The target is a putative structural protein from a viral metagenome, possibly just one domain of it.

Target sequence: MDVVKKMIRRHEEYRETVYLDTEEIPTGGWGHAFHVGSKLPMDIWEQIFEYDFNLHADEFCKFKERFHLNTNAARDAALIDMMFCMGASRLRKFVKMITALVLEDYQTAADEILDSDFGRTHKNRAAELAGIMRTGKL

Starting antibody Fv, numbered sequentially along each chain: VH: QVQLVQSGAEVKKPGASVKVSCKASGYTFTSYTLHWVRQAPGQGLEWMGETDFSGRHTTYNEKFKGKATMTRDTSTSTAYMELSSLRSEDTAVYYCTIEDDDTDALAYWGQGTLVTVSS VL: DIVMTQTPLSLSVTPGQPASISCRSSQSLGGLPEFIFLEWYLQKPGQSPKLLIYKASNRASGVPDRFSGSGSGTDFTLKISRVEAEDVGVYYCFQDQYRPPTFGQGTKLEIK

Predicted starting complex, target first:
Amino acid sequence: MDVVKKMIRRHEEYRETVYLDTEEIPTGGWGHAFHVGSKLPMDIWEQIFEYDFNLHADEFCKFKERFHLNTNAARDAALIDMMFCMGASRLRKFVKMITALVLEDYQTAADEILDSDFGRTHKNRAAELAGIMRTGKL
Amino acid sequence: QVQLVQSGAEVKKPGASVKVSCKASGYTFTSYTLHWVRQAPGQGLEWMGETDFSGRHTTYNEKFKGKATMTRDTSTSTAYMELSSLRSEDTAVYYCTIEDDDTDALAYWGQGTLVTVSS
Amino acid sequence: DIVMTQTPLSLSVTPGQPASISCRSSQSLGGLPEFIFLEWYLQKPGQSPKLLIYKASNRASGVPDRFSGSGSGTDFTLKISRVEAEDVGVYYCFQDQYRPPTFGQGTKLEIK
């Protein structure tokens, strides 16, 4: 079986980037097709999630260091969740929330999460994250 | 040296589509956000949207949702903006620009791509 | 949307004289100084915009010290202490604190 896998990988050129093949099908890796409606096992989706999570957690560590935040683990989790949703550039410009975080005023930080574009477009998610921010508990 | 080089000018008929490219060099892509800004002839600047290189975070100005599609190719360090269902009012110069992580401002600008929609 | 209102829209200045451009936002751009996402851009004739000032008062790299920015809340000012011929163009203020980010309508600076 390992000989067959090596032969297939040799024939299917590896591409780390998703591209359109000659039939305009999104394709990546060793010839994997990503049709709209494509299905993959949970363990593969978990690996993709781990990759995305680690990327955003790394960005959060930079964010926390940049603003010298003293947030606990639960509040960090809320901020990582927001980082995952909106990205680093948007989170760094969340001025009223960050101002409150720097002052360790977590009630105001929670209120600002709710009173924001994020809070208006992600009402249930924002309500949960604001609760975590307010209480410092998951 | 950060440089943004855009694709050349385009002339299109109403109803067509166009895809503008923006190739970045001299910049690391670990946290950068690329923006698109348009300028109609004789007019001011108008923000269209932004995307990051994670591919997860694209935000459109509501005015351009459904009109513009912003994508990227990390292997070539190239961003794309596609405009669909072109109308004469889409005639403009389209700029790509990169937000610098240190300033949080639009520090690097492409040369602009003129898209002309003639009926 | 946040409206950024520039005054004047056109300015004619004798070389060597000072110039001042005002920008007013329809909502306060507040918080700590490093979180005021208010920028000034210069678009010289036939060129792309270039960053002059970021976070209201910081000069971008390579920008001469005759350019200065100030302001807070809703009122922001760009000053040029001694206008030079190379300063001709259209000046835009820009806010990226509220969605969507918005430019002012521009101020055209000409030499008298």

All structures here are predictions, and the effects on binding were judged from those models rather than measured.

## Trial 1: VH E99K

VH E99K reversed a charge in CDR-H3. The glutamate had no reliable contacts, since the starting Fv could not be placed confidently on the target. The change came out behind in the prediction and was dropped. The lysine variant was equally hard to place, so contacts offered no explanation.

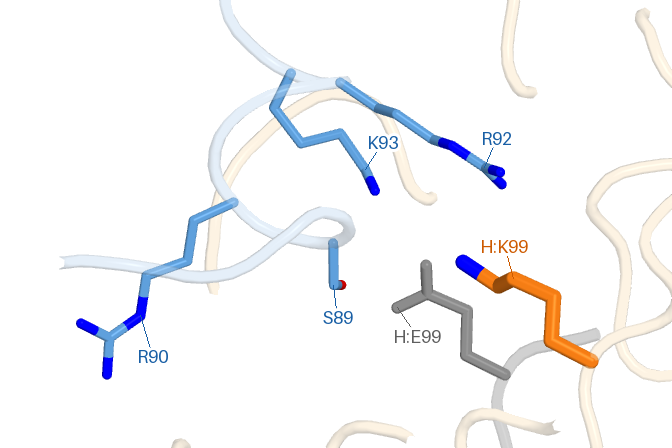
VH E99K near target S89, R90, R92 and K93, with the old side chain gray, the new one orange and target residues blue. The close-ups each come from a single predicted structure, whose polar contacts are dashed; the discussion ignores those that don't recur across predictions.

## Trial 2: VL R99I

VL R99I replaced a CDR-L3 arginine, likewise without dependable contacts. This was computed to be favorable and became the parent sequence. The Fv now had a credible pose, with the isoleucine against target R90. Removing a positive charge probably eased the approach to that arginine.

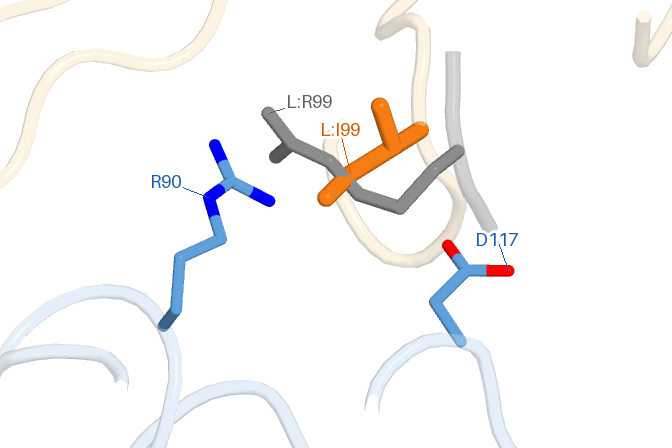
VL R99I with target R90 and D117.

## Trial 3: VL F35Y

VL F35Y added a hydroxyl to a CDR-L1 ring that rested on target F67, V95 and I98. The predicted effect was positive, and the change was kept.

Tyrosine stayed on F67 and V95 and hydrogen-bonded to the target's R92 backbone, which may have helped in this pose. Elsewhere, VL Y98 gained a hydrogen bond to target K96, while the VH D101 backbone lost one to target R66.

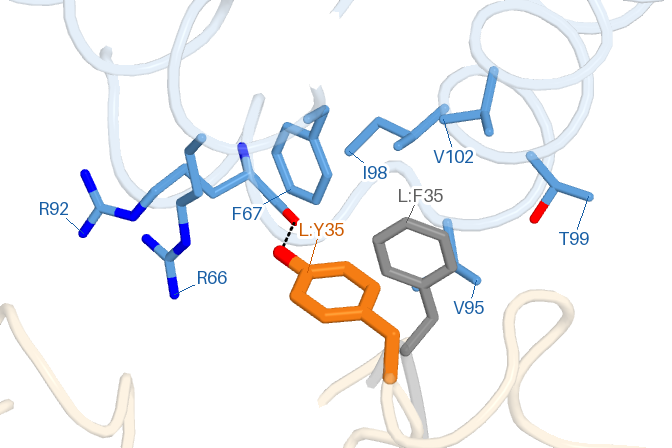
VL F35Y with target F67, R92, V95 and I98.

## Trial 4: VH E99Q + VL G31F

In VH E99Q + VL G31F, the glutamate had formed salt bridges with target R92 and K93 and a hydrogen bond to S89. The CDR-L1 glycine had only grazed target V95 and T99. The pair was predicted to weaken binding greatly and was discarded.

Glutamine hydrogen-bonded to S89 and K93 but could not form salt bridges, and the phenylalanine found no lasting contact. VL Y98 also lost its bond to target K96. The missing charge is a plausible cause, though neither change was tested alone.

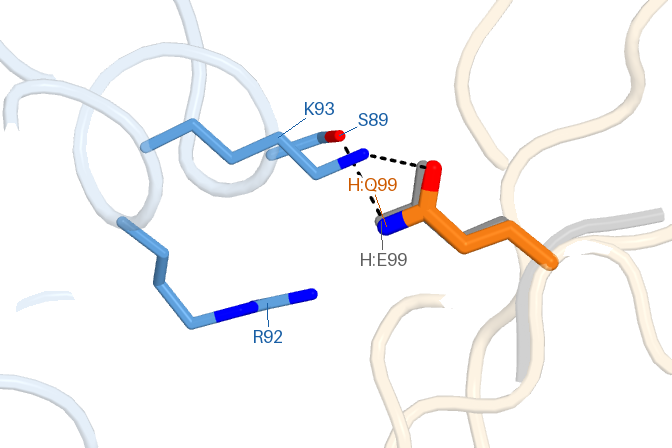
VH E99Q with target S89, R92 and K93.

## Trial 5: VL Y98W

VL Y98W enlarged the CDR-L3 residue that hydrogen-bonded to target K96. It was computed to be unfavorable, so tyrosine stayed. Tryptophan only leaned against the lysine. Hydrogen bonds gained by VH H57 and D101 did not compensate, suggesting that K96 prefers a polar partner here.

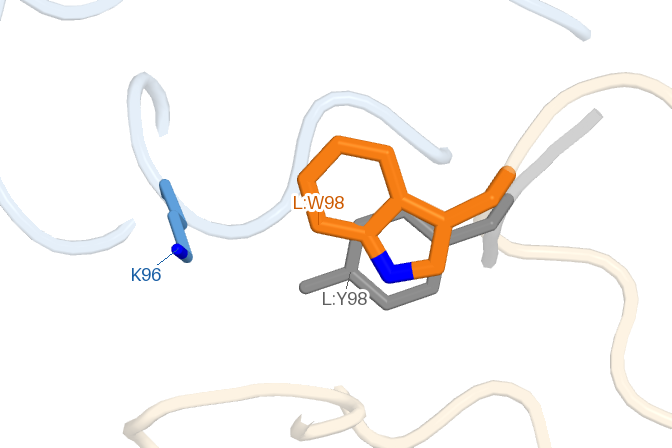
VL Y98W with target K96.

## Trial 6: VL Q97E

VL Q97E put a charge on a CDR-L3 residue lying against target V95. It came out ahead in the prediction and joined the parent sequence.

Glutamate kept the V95 contact and added a salt bridge to target K96, probably because it supplied charge without sacrificing reach. The backbones of VL S28 and G30 also bonded to K96, and VH H57 to target H56.

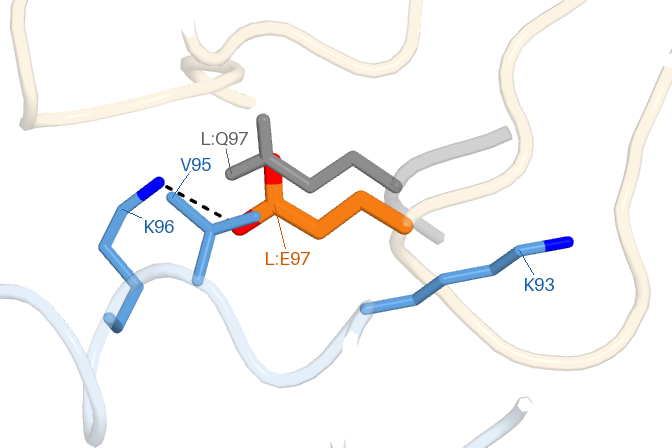
VL Q97E with target K93, V95 and K96.

## Trial 7: VH R56M + VL F37P

VH R56M + VL F37P changed a CDR-H2 arginine that touched target F84 and a CDR-L1 phenylalanine that touched target K93 and V95. Together they were predicted to be helpful, and both were carried forward.

Methionine settled against target D52 and H56, while proline retained only V95. The VL I99 backbone gained a hydrogen bond to target D117, and VH D101 regained its bond to target R66. VL G30, Y35 and D96 lost hydrogen bonds, including the tyrosine's link to target R92. Shedding positive charge may have suited this basic surface, but neither change can be credited separately.

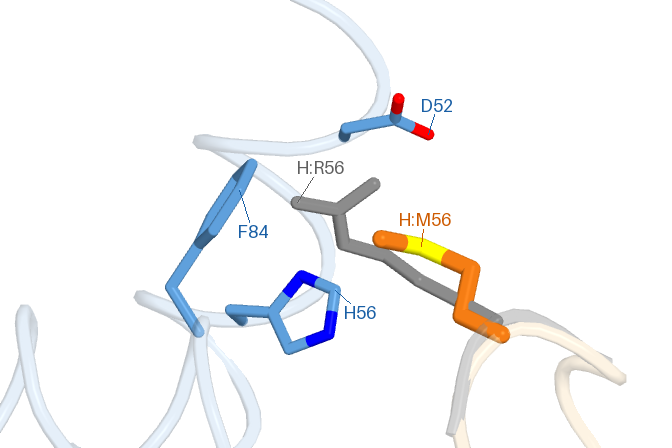
VH R56M with target D52, H56 and F84.

## Trial 8: VH E50Y

VH E50Y replaced a CDR-H2 glutamate that both lay against target R90 and formed a salt bridge with it. The change was predicted to be harmless but no better, so the parent sequence stood. Tyrosine still contacted R90, and new backbone hydrogen bonds to that arginine from VL D96 and E97 may have offset the lost salt bridge.

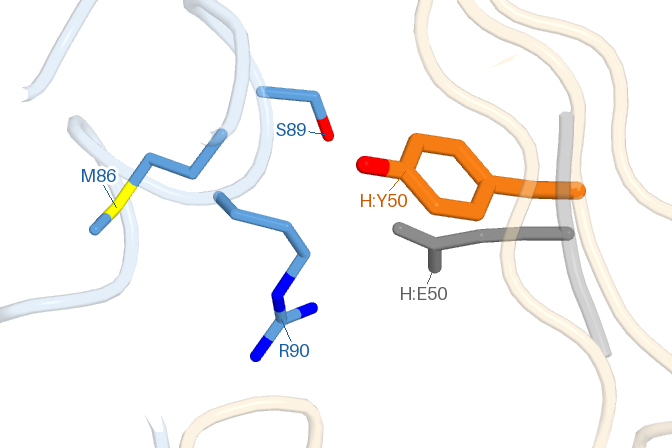
VH E50Y with target M86, S89 and R90.

## Trial 9: VL I99D

VL I99D introduced an acid where isoleucine touched target R90 and bonded through its backbone to target D117. The predicted effect was negative, and isoleucine was retained.

Aspartate kept the backbone bond and formed a salt bridge with R90, but sat close to the like charge of D117. With opposite charges nearby, this position seems to suit a neutral residue better than either aspartate or the original arginine.

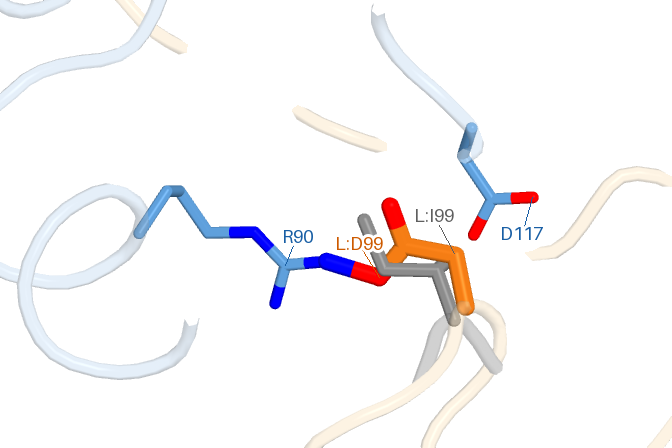
VL I99D with target R90 and D117.

## Trial 10: VL Y35H

VL Y35H tried a smaller ring where tyrosine contacted target F67 and V95. It came out about level in the prediction and was not adopted. Histidine covered the same residues, which probably explains the tie.

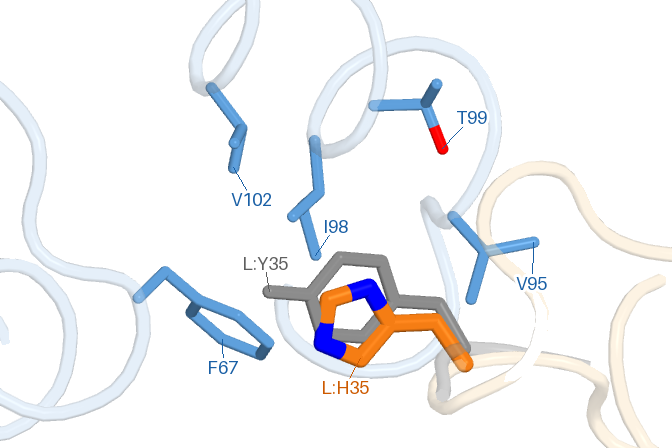
VL Y35H with target F67, V95, I98, T99 and V102.

## Trial 11: VH S54I

VH S54I enlarged a CDR-H2 serine that just brushed target L55. This was computed to be strongly unfavorable and was rejected. The Fv no longer had a reliable pose. A branched side chain might have crowded the interface edge or disturbed the loop, but the contacts could not establish why.

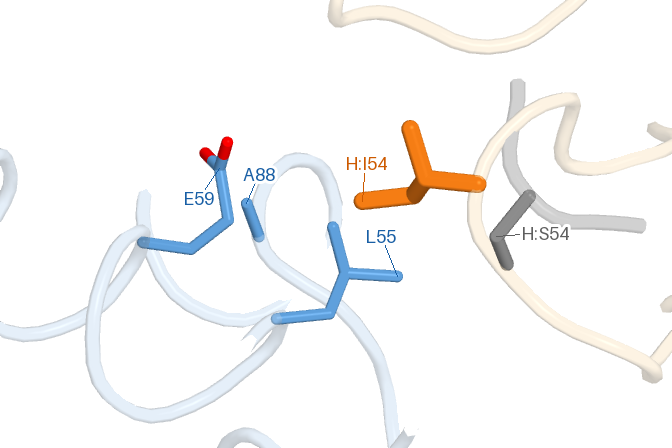
VH S54I laid onto the parent sequence's pose, with target L55, E59 and A88.

## Trial 12: VL Y35F

VL Y35F restored the original residue in place of the tyrosine on target F67 and V95. Predicted binding was essentially unchanged, and tyrosine stayed.

Phenylalanine also reached target I98, T99 and V102, without a net benefit. The hydroxyl may have stopped mattering once the bond to target R92 disappeared in trial 7.

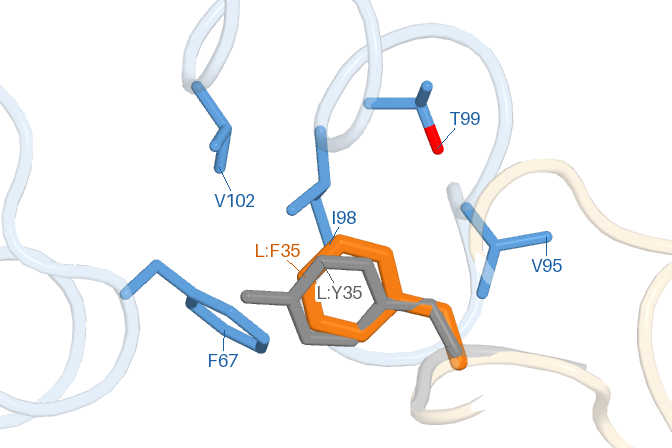
VL Y35F with target F67, V95, I98, T99 and V102.

## Trial 13: VL Y35E + K55Y

VL Y35E + K55Y changed that same tyrosine, along with a CDR-L2 lysine sitting near the like charge of target R66. The combination was predicted to be harmful and was set aside.

Glutamate formed a salt bridge with R66 and kept target F67 but lost V95. The new tyrosine hydrogen-bonded to R66. Placing a charge beside a hydrophobic patch may have outweighed these gains, though the two effects were not separated.

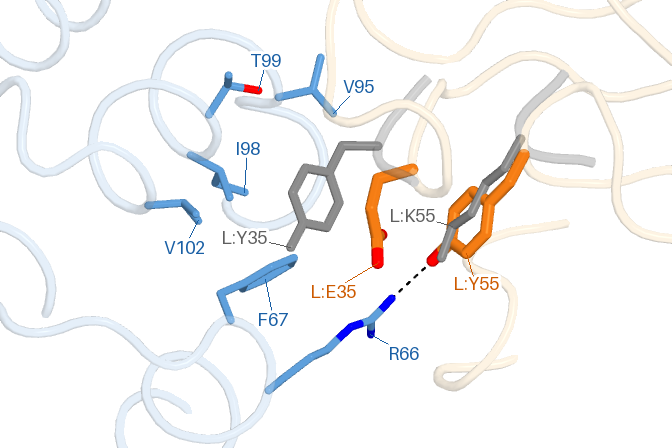
VL Y35E + K55Y with target R66, F67 and V95.

## Trial 14: VL E97F

VL E97F replaced the glutamate that touched target V95 and paired with K96. It came out behind in the prediction and was not kept. Phenylalanine lay against both residues, but the salt bridge vanished, as did the hydrogen bonds from VL S28 and Y98 to K96. Nonpolar contact apparently could not replace that network.

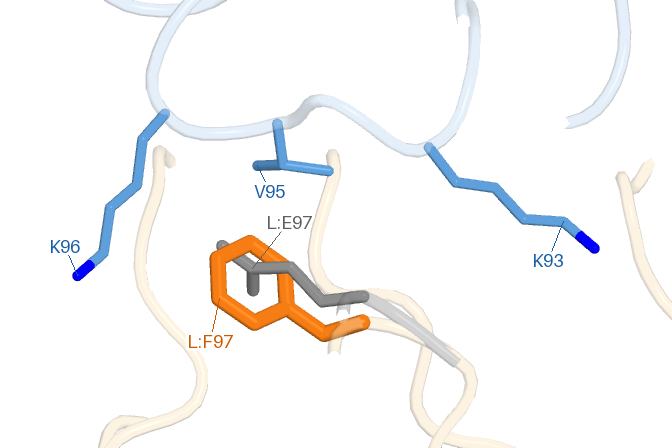
VL E97F with target K93, V95 and K96.

## Trial 15: VL Y35I

VL Y35I substituted an aliphatic side chain for the ring on target F67 and V95. The predicted effect was neutral, leaving the parent sequence in place. Isoleucine held both contacts and added target I98 and T99, suggesting that this patch did not require an aromatic ring.

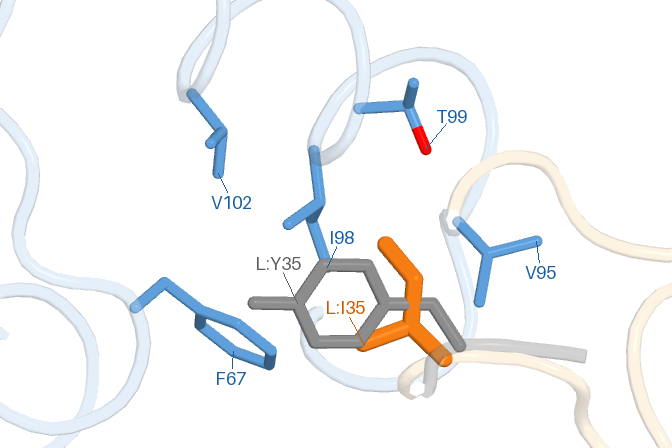
VL Y35I with target F67, V95, I98 and T99.

## Trial 16: VL E97D

VL E97D shortened the acid that contacted target V95 and K96. It was predicted to weaken binding, so glutamate remained. Aspartate preserved the K96 salt bridge but no longer touched V95. Taken with the glutamine and phenylalanine results, this suggests that both charge and length mattered.

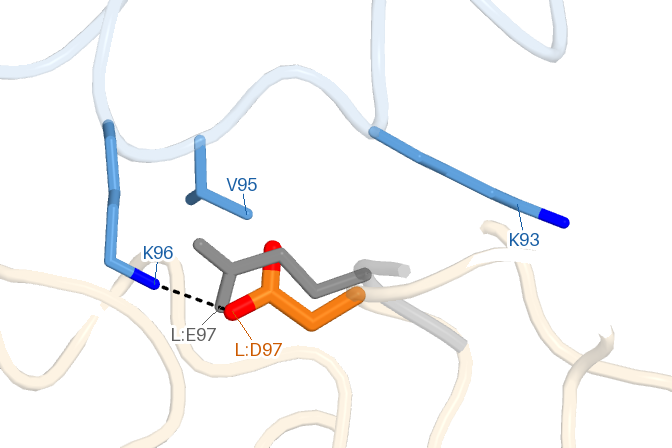
VL E97D with target K93, V95 and K96.

## The resulting design

The best design carried VH R56M and VL F35Y + F37P + Q97E + R99I. It came out far ahead of the start in the prediction, with a moderately confident interface.

Final sequence: VH: QVQLVQSGAEVKKPGASVKVSCKASGYTFTSYTLHWVRQAPGQGLEWMGETDFSGMHTTYNEKFKGKATMTRDTSTSTAYMELSSLRSEDTAVYYCTIEDDDTDALAYWGQGTLVTVSS VL: DIVMTQTPLSLSVTPGQPASISCRSSQSLGGLPEYIPLEWYLQKPGQSPKLLIYKASNRASGVPDRFSGSGSGTDFTLKISRVEAEDVGVYYCFQDEYIPPTFGQGTKLEIK

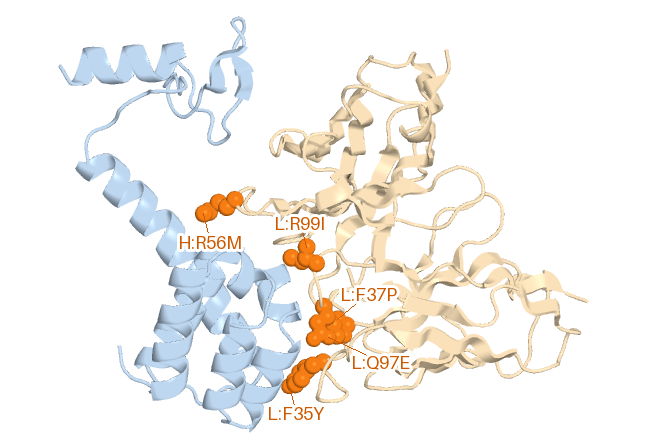
The whole final complex, with the target pale blue, the binder pale orange and side chains that differ from the start as orange spheres.

The predictions favor acidic residues facing the target's basic, helical surface. VH E99, D101 and D104 together engaged target R66, R92 and K93, while VH E50 and VL D96 paired with target R90, although tyrosine served equally well at VH 50. Target K96 was best met by glutamate at VL 97, long enough to touch V95 too, and by tyrosine at VL 98.

Elsewhere they favor uncharged side chains. VL 35 accepted tyrosine, phenylalanine, histidine or isoleucine against target F67 and V95, with VL L32 and P37 covering more of that patch. Isoleucine suited VL 99, between target R90 and D117. VH M56 and H57 held the region around target H56.

The models argue against either charge at VL 99, tryptophan at VL 98, a shorter or uncharged residue at VL 97, and replacing the small VH S54 with isoleucine. They also disfavor losing the acid at VH 99 and, more tentatively, adding one at VL 35.